Client: The target is a phage head closure protein from Macrococcus: MFSNKDYTDEFPHNITVTRSSTTIDKTKYPYTDTTTSITHDLTGFMDTPETSEKESYKNMEKTLSRQLYLPYGSDIKSTDTVTFENVKYRIIGDIEDQGGQHEVIKIPLNRI
The starting design is this minibinder: SRIYLENSNGQEFIIDFNSDGTVTITYEKDGRTQTETIPYSELEDKIEELIGADVSELRSIFESAQQ

Predicted complex (target, then binder):
């Protein structure tokens, strides 16, 4: 009766992450800044935040749209842009190691 | 696995990480699609050559995709 799917699928969602880097473009003169972006996929859980969490961010004049959970060690930075189901999000707070357990990181997002 | 890279000059690259330790890079040059397969160890230098800019800050993404 029990399914492995029910116990092992903590991260059911495909999460798209975009990271940008700006460097000097040396292919033509005069030299200008060039921004390079890479889009890559991570596996995670895009969750609806609790009402108390939304209120906490509202008190800081921020809007919390989603809470993203990723496996600890997932390659994500605070400056990355997150896309899920064709909706873009900005990271609006610290990336937190949930309970300090090195198992799951928690990322607060606001819809762009 | 696959990643997409673009720069502010409008150059776009698709990078496929193959199970044999090679990567396949697909991009446009003079209106023609180019496809090159190279060892992973050459990826960063190849991308930097194609775009003319340092991408070392993005290395962790290449490393993650290789796995």
């Amino acid at each position: 009766m029990f399914s492995n799917k029910d116990y092992t699928d903590e991260f059911p969602h495909n999460i798209t992450v975009t990271r940008s880097s700006t460097t000097i473009d040396k292919t033509k003169y005069p030299y200008t800044d060039t921004t390079t972006s890479i889009t890559h996929d991570l596996t995670g859980f895009m969750d609806t935040p609790e009402t108390s969490e939304k209120e906490s961010y509202k008190n800081m004049e921020k809007t919390l749209s989603r809470q993203l959970y990723l496996p600890y060690g997932s390659d994500i930075k605070s400056t990355d842009t997150v896309t899920f189901e064709n909706v873009k999000y900005r990271i609006i707070g610290d990336i937190e190691d949930q309970g300090g357990q090195h198992e799951v990181i928690k990322i607060p997002l606001n819809r762009i | 696995s696959r990643i997409y890279l673009e720069n502010s000059n409008g150059q776009e690259f698709i990078i496929d990480f193959n199970s044999d330790g090679t990567v396949t890079i697909t991009y446009e040059k003079d209106g023609r699609t180019q496809t090159e397969t190279i060892p992973y160890s050459e990826l960063e230098d190849k991308i930097e050559e194609l775009i003319g800019a340092d991408v070392s800050e993005l290395r962790s993404i290449f490393e993650s995709a290789q796995q």

Consultant: Every structure and binding outcome here is a prediction, with no experimental measurement behind it.

Client: Is the I61V variant predicted to strengthen or weaken binding to the target?

Consultant: Predicted to strengthen it. The starting design has no reliable placement on the target, whereas V61, in the binder's second helix, settles against target R19, I38 and H40. Valine is one carbon smaller than isoleucine and may fit more easily, though there are no earlier contacts to compare. This becomes the best design so far.

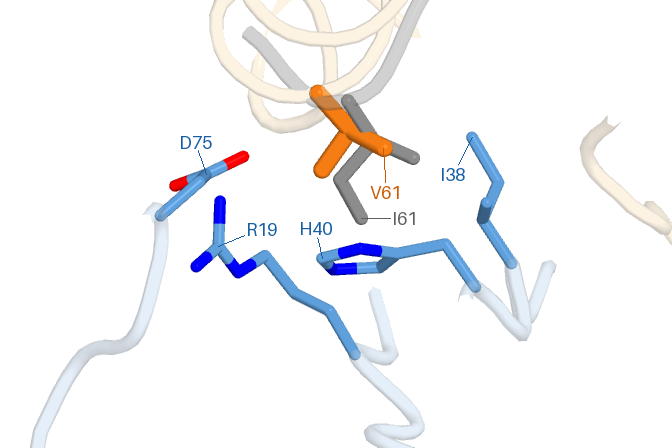
I61V near target R19, I38, H40 and D75, with the old side chain gray, the new one orange and target residues blue. These views use one predicted model apiece and draw its polar contacts as dashes; the text counts only contacts that most of the models share.

Client: Gain, loss or no change from Y4K?

Consultant: A predicted loss. Y4, in the binder's first strand, makes a backbone-to-backbone hydrogen bond with target T39, and with lysine the binding pose becomes uncertain. Lysine could make the same bond, so the contact doesn't explain this. Tyrosine may support the strand better, and it stays.

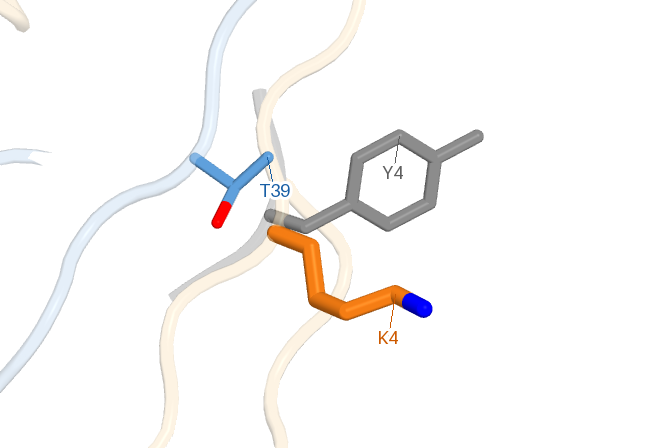
Y4K beside target T39.

Client: Does E57T help or hurt?

Consultant: It hurts predicted binding. E57, in a binder loop, hydrogen bonds to target S21, while the threonine variant has no dependable pose. Threonine can also hydrogen bond, but it is uncharged and probably too short to stand in for glutamate.

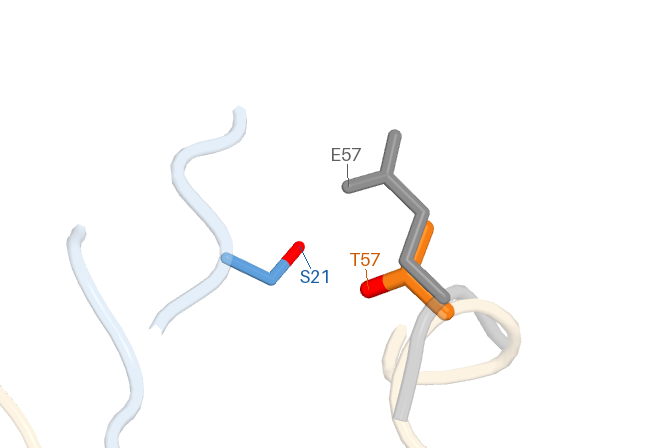
E57T laid onto the earlier design's pose, beside target S21.

Client: Characterise the binding outcome of S64R.

Consultant: Severely impaired binding, as modelled. S64, in the binder's second helix, rests against target D75 and hydrogen bonds to it. Arginine might seem a natural partner for aspartate, yet the model can no longer place the binder with confidence. Its long side chain may not fit where serine does.

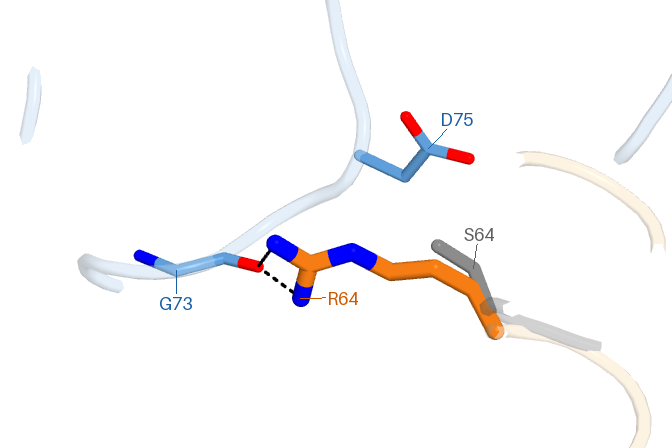
S64R near target G73 and D75.

Client: Does E6L strengthen or weaken the complex with the target?

Consultant: It weakens the predicted complex. E6, in the binder's first strand, pairs its backbone with that of target S37, and with leucine no clear pose emerges. A backbone bond doesn't require glutamate, so I can only infer that a polar or acidic side chain suits this site better.

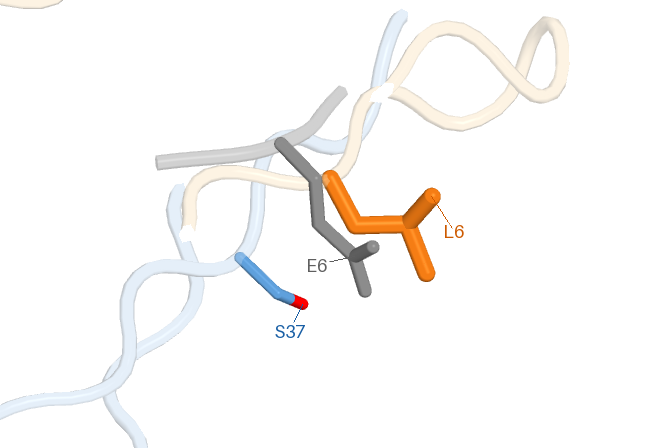
E6L beside target S37.

Client: Is F62V predicted to strengthen or weaken binding?

Consultant: Predicted to weaken it greatly. F62, in the binder's second helix, lies against target I38, and the valine variant has no convincing placement. Valine is still hydrophobic, but probably too small to replace the ring's contact, and it is less suited to a helix.

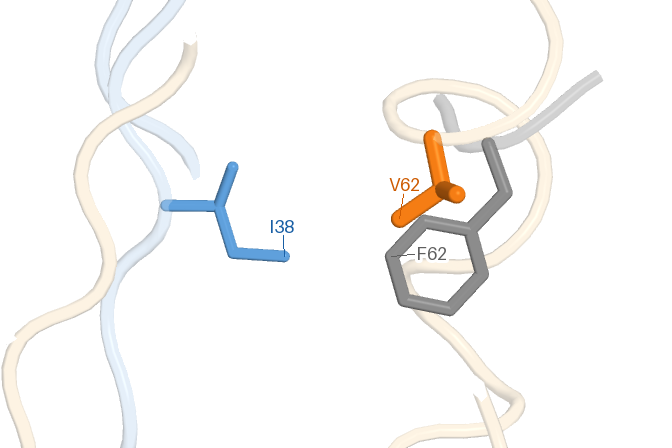
F62V beside target I38.

Client: Gain, loss or no change from L5R?

Consultant: A large predicted loss. L5, in the binder's first strand, nestles against target T36 and I38, and arginine leaves the pose unresolved. Putting a long, charged side chain into this largely nonpolar contact is probably costly.

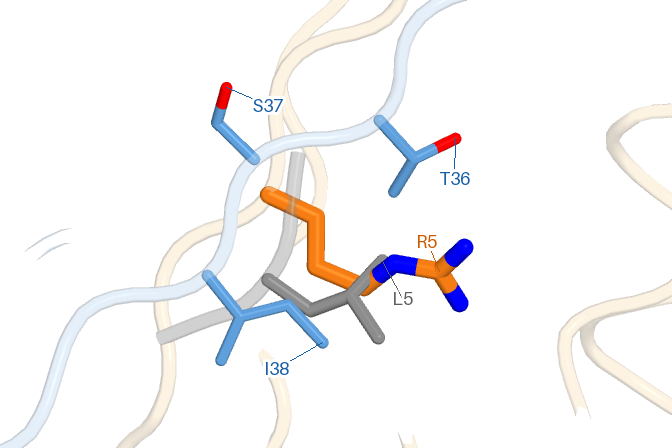
L5R near target T36, S37 and I38.

Client: Does E57I help or hurt?

Consultant: It hurts badly in the prediction. Isoleucine's side chain cannot make the hydrogen bond from binder E57 to target S21, and no reliable pose remains. Together with threonine, this suggests that shorter, branched side chains suit this loop position poorly.

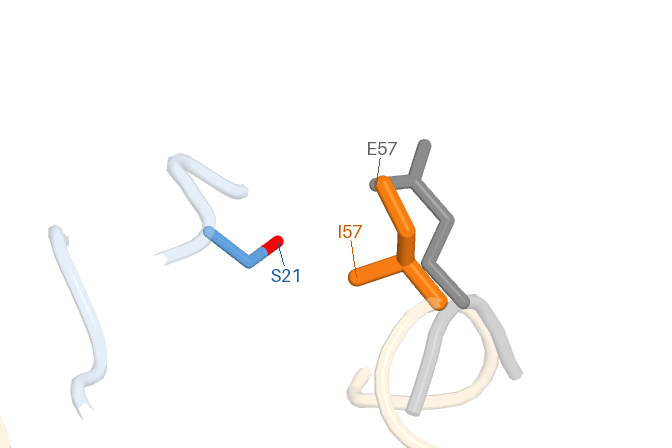
E57I beside target S21.

Client: Characterise the binding outcome of E6M.

Consultant: Sharply impaired predicted binding. Binder E6 pairs with the backbone of target S37, but with methionine the binder's placement is again in doubt. Methionine is about as long as glutamate, so the missing charge or polarity is a likelier cause than length. The best design so far still carries only I61V.

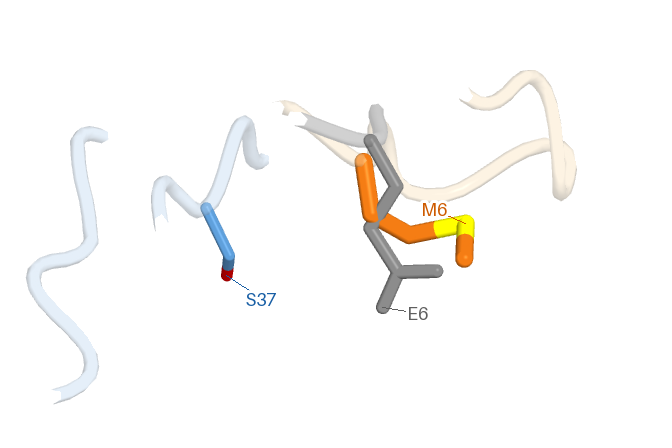
E6M beside target S37.

Client: Does L58F strengthen or weaken the complex?

Consultant: It strengthens the modelled complex. L58, in a binder loop, touches target R19, S21, T36 and I38. Phenylalanine keeps these contacts and adds target S20, so its broad ring appears to cover this surface more fully.

The nearby helix also changes partners. Binder S60 and V61 gain hydrogen bonds to target D75, the latter involving backbone, while binder S64 gives up its bond and packing there and V61 leaves target R19. The best design so far is now I61V/L58F.

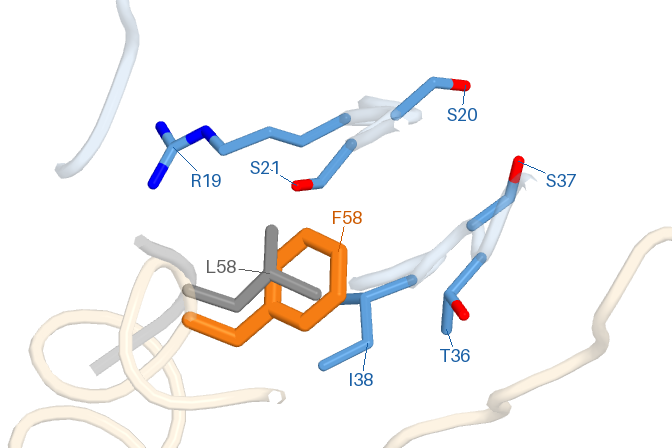
L58F among target R19, S20, S21, T36, S37 and I38.

Client: Is F62L predicted to strengthen or weaken binding?

Consultant: Predicted to weaken it. Leucine only grazes target I38, which binder F62 packs against. Binder I51 and F58 pick up contacts with target T36 and S37 respectively, but binder N7 loses its packing on target T36, and binder S8 and S60 lose hydrogen bonds to target T35 and R19. As with valine, the smaller side chain seems unable to replace the ring.

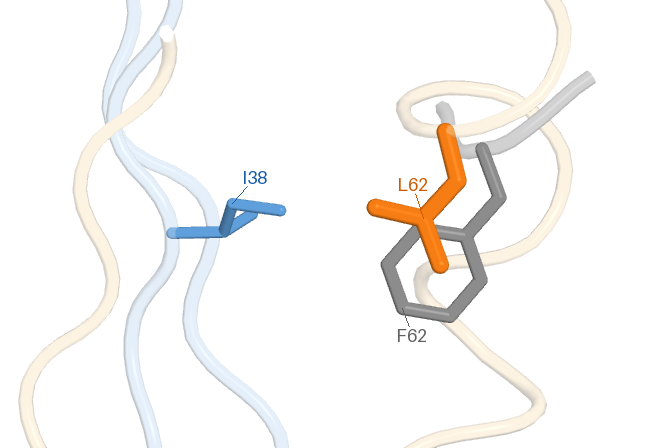
F62L beside target I38.

Client: Gain, loss or no change from E57R?

Consultant: A computed loss. In place of glutamate's hydrogen bond to target S21, binder R57 lies against target R19 and S21 and hydrogen bonds to target T79 and the backbone of S20. However, it also brings a positive charge close to R19, and that repulsion plausibly outweighs the added contacts. E57 stays.

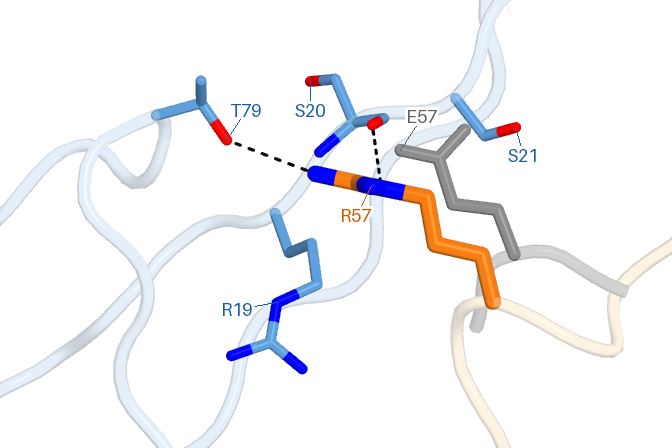
E57R among target R19, S20, S21 and T79.

Client: Does E6D/S8D help or hurt?

Consultant: It helps predicted binding greatly. Binder D6 keeps the backbone pairing with target S37. In the loop after the first strand, binder D8 retains serine's packing and hydrogen bonds at target T35, and adds both packing and a hydrogen bond with target T34. Elsewhere, binder N9 gains hydrogen bonds to target D25 and K28, and binder G52 pairs its backbone with target K26.

Aspartate may anchor the loop and extend the interface, but the substitutions come together, so neither can take the credit alone. Both join the best design so far.

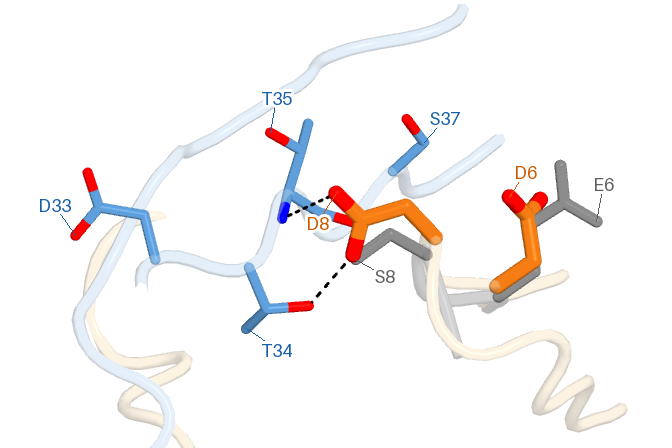
E6D/S8D near target D33, T34, T35 and S37.

Client: Characterise the binding outcome of S64N.

Consultant: Essentially unchanged predicted binding. By now binder S64 makes only a glancing contact with target D75. Asparagine forms a hydrogen bond to it without a clear benefit, perhaps because such a bond merely replaces one to water. The position tolerates this compact polar residue, but S64 is kept.

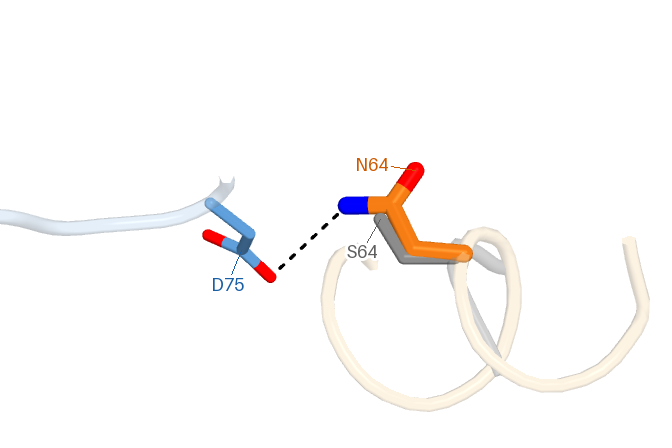
S64N beside target D75.

Client: Does F58H strengthen or weaken the complex?

Consultant: It weakens the predicted complex. Histidine still touches target S20, S21, T36 and I38, and adds a hydrogen bond to T36, but loses phenylalanine's contact with target R19. Binder L5 also comes off target T36, and binder N9 loses its bonds to target D25 and K28. The larger, nonpolar ring seems the better fit, so F58 stays.

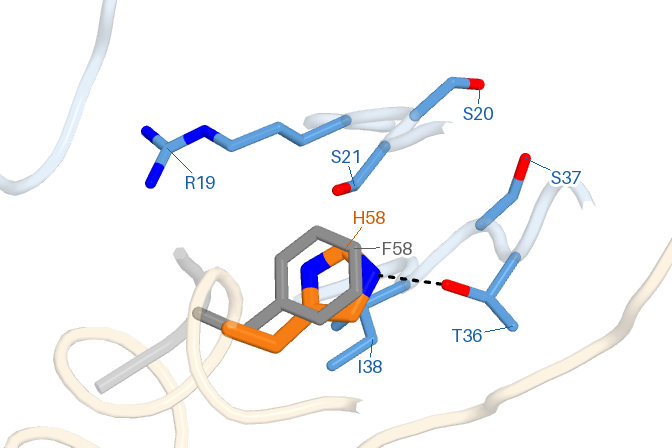
F58H among target R19, S20, S21, T36, S37 and I38.

Client: Is D8H predicted to strengthen or weaken binding?

Consultant: Predicted to weaken it markedly. Binder D8 hydrogen bonds to target T34 and T35. Histidine loses those bonds, including the backbone pairing, and instead lies along target T35, T36 and S37, hydrogen bonding to S37. Binder N7 loses its contact with target T36, and binder N9 its bonds to target D25 and K28. The bulkier ring appears to displace the loop, so D8 is retained.

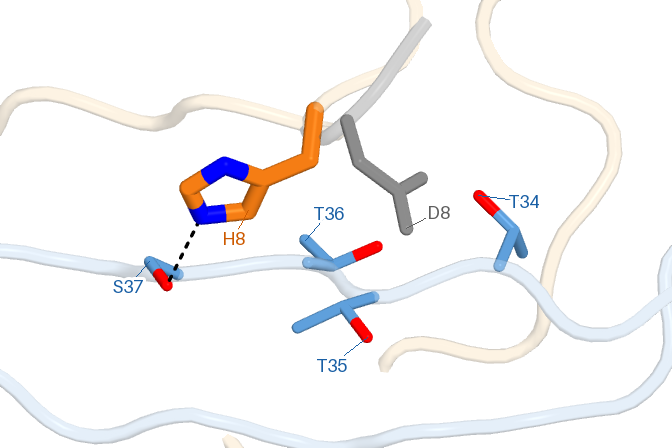
D8H near target T34, T35, T36 and S37.

Client: Which design is best overall?

Consultant: The one carrying E6D/S8D/L58F/I61V, which has a confidently modelled interface and is predicted to bind far better than the start: SRIYLDNDNGQEFIIDFNSDGTVTITYEKDGRTQTETIPYSELEDKIEELIGADVSEFRSVFESAQQ

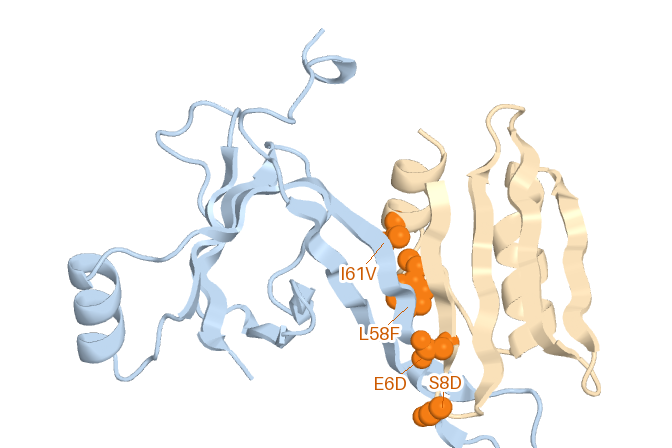
The whole final complex, with the target pale blue, the binder pale orange and side chains that differ from the start as orange spheres.

Client: What does this target want from a binder?

Consultant: The predictions favor a strand that pairs with the target's own, with binder Y4, D6 and D8 making backbone bonds to target T39, S37 and T35. Side chains matter here too: tyrosine at 4, an acidic residue at 6, and a compact one at 8, where aspartate also reaches target T34. Binder N9 and G52 extend the interface to the target's D25, K26 and K28.

They also favor nonpolar cover over target T36, I38 and H40, supplied by binder I3, L5, V61 and aromatic rings at 58 and 62. Around that patch, binder E57 hydrogen bonds to target S21, and binder S60 and V61 to target D75, while serine and asparagine serve about equally at 64.

On the binder, the predictions argue against lysine at 4, arginine at 5, 57 or 64, leucine or methionine at 6, threonine or isoleucine at 57, histidine at 8 or 58, and valine or leucine at 62. An extra hydrogen bond is not expected to pay when it comes with a nearby like charge or disturbs the surrounding contacts.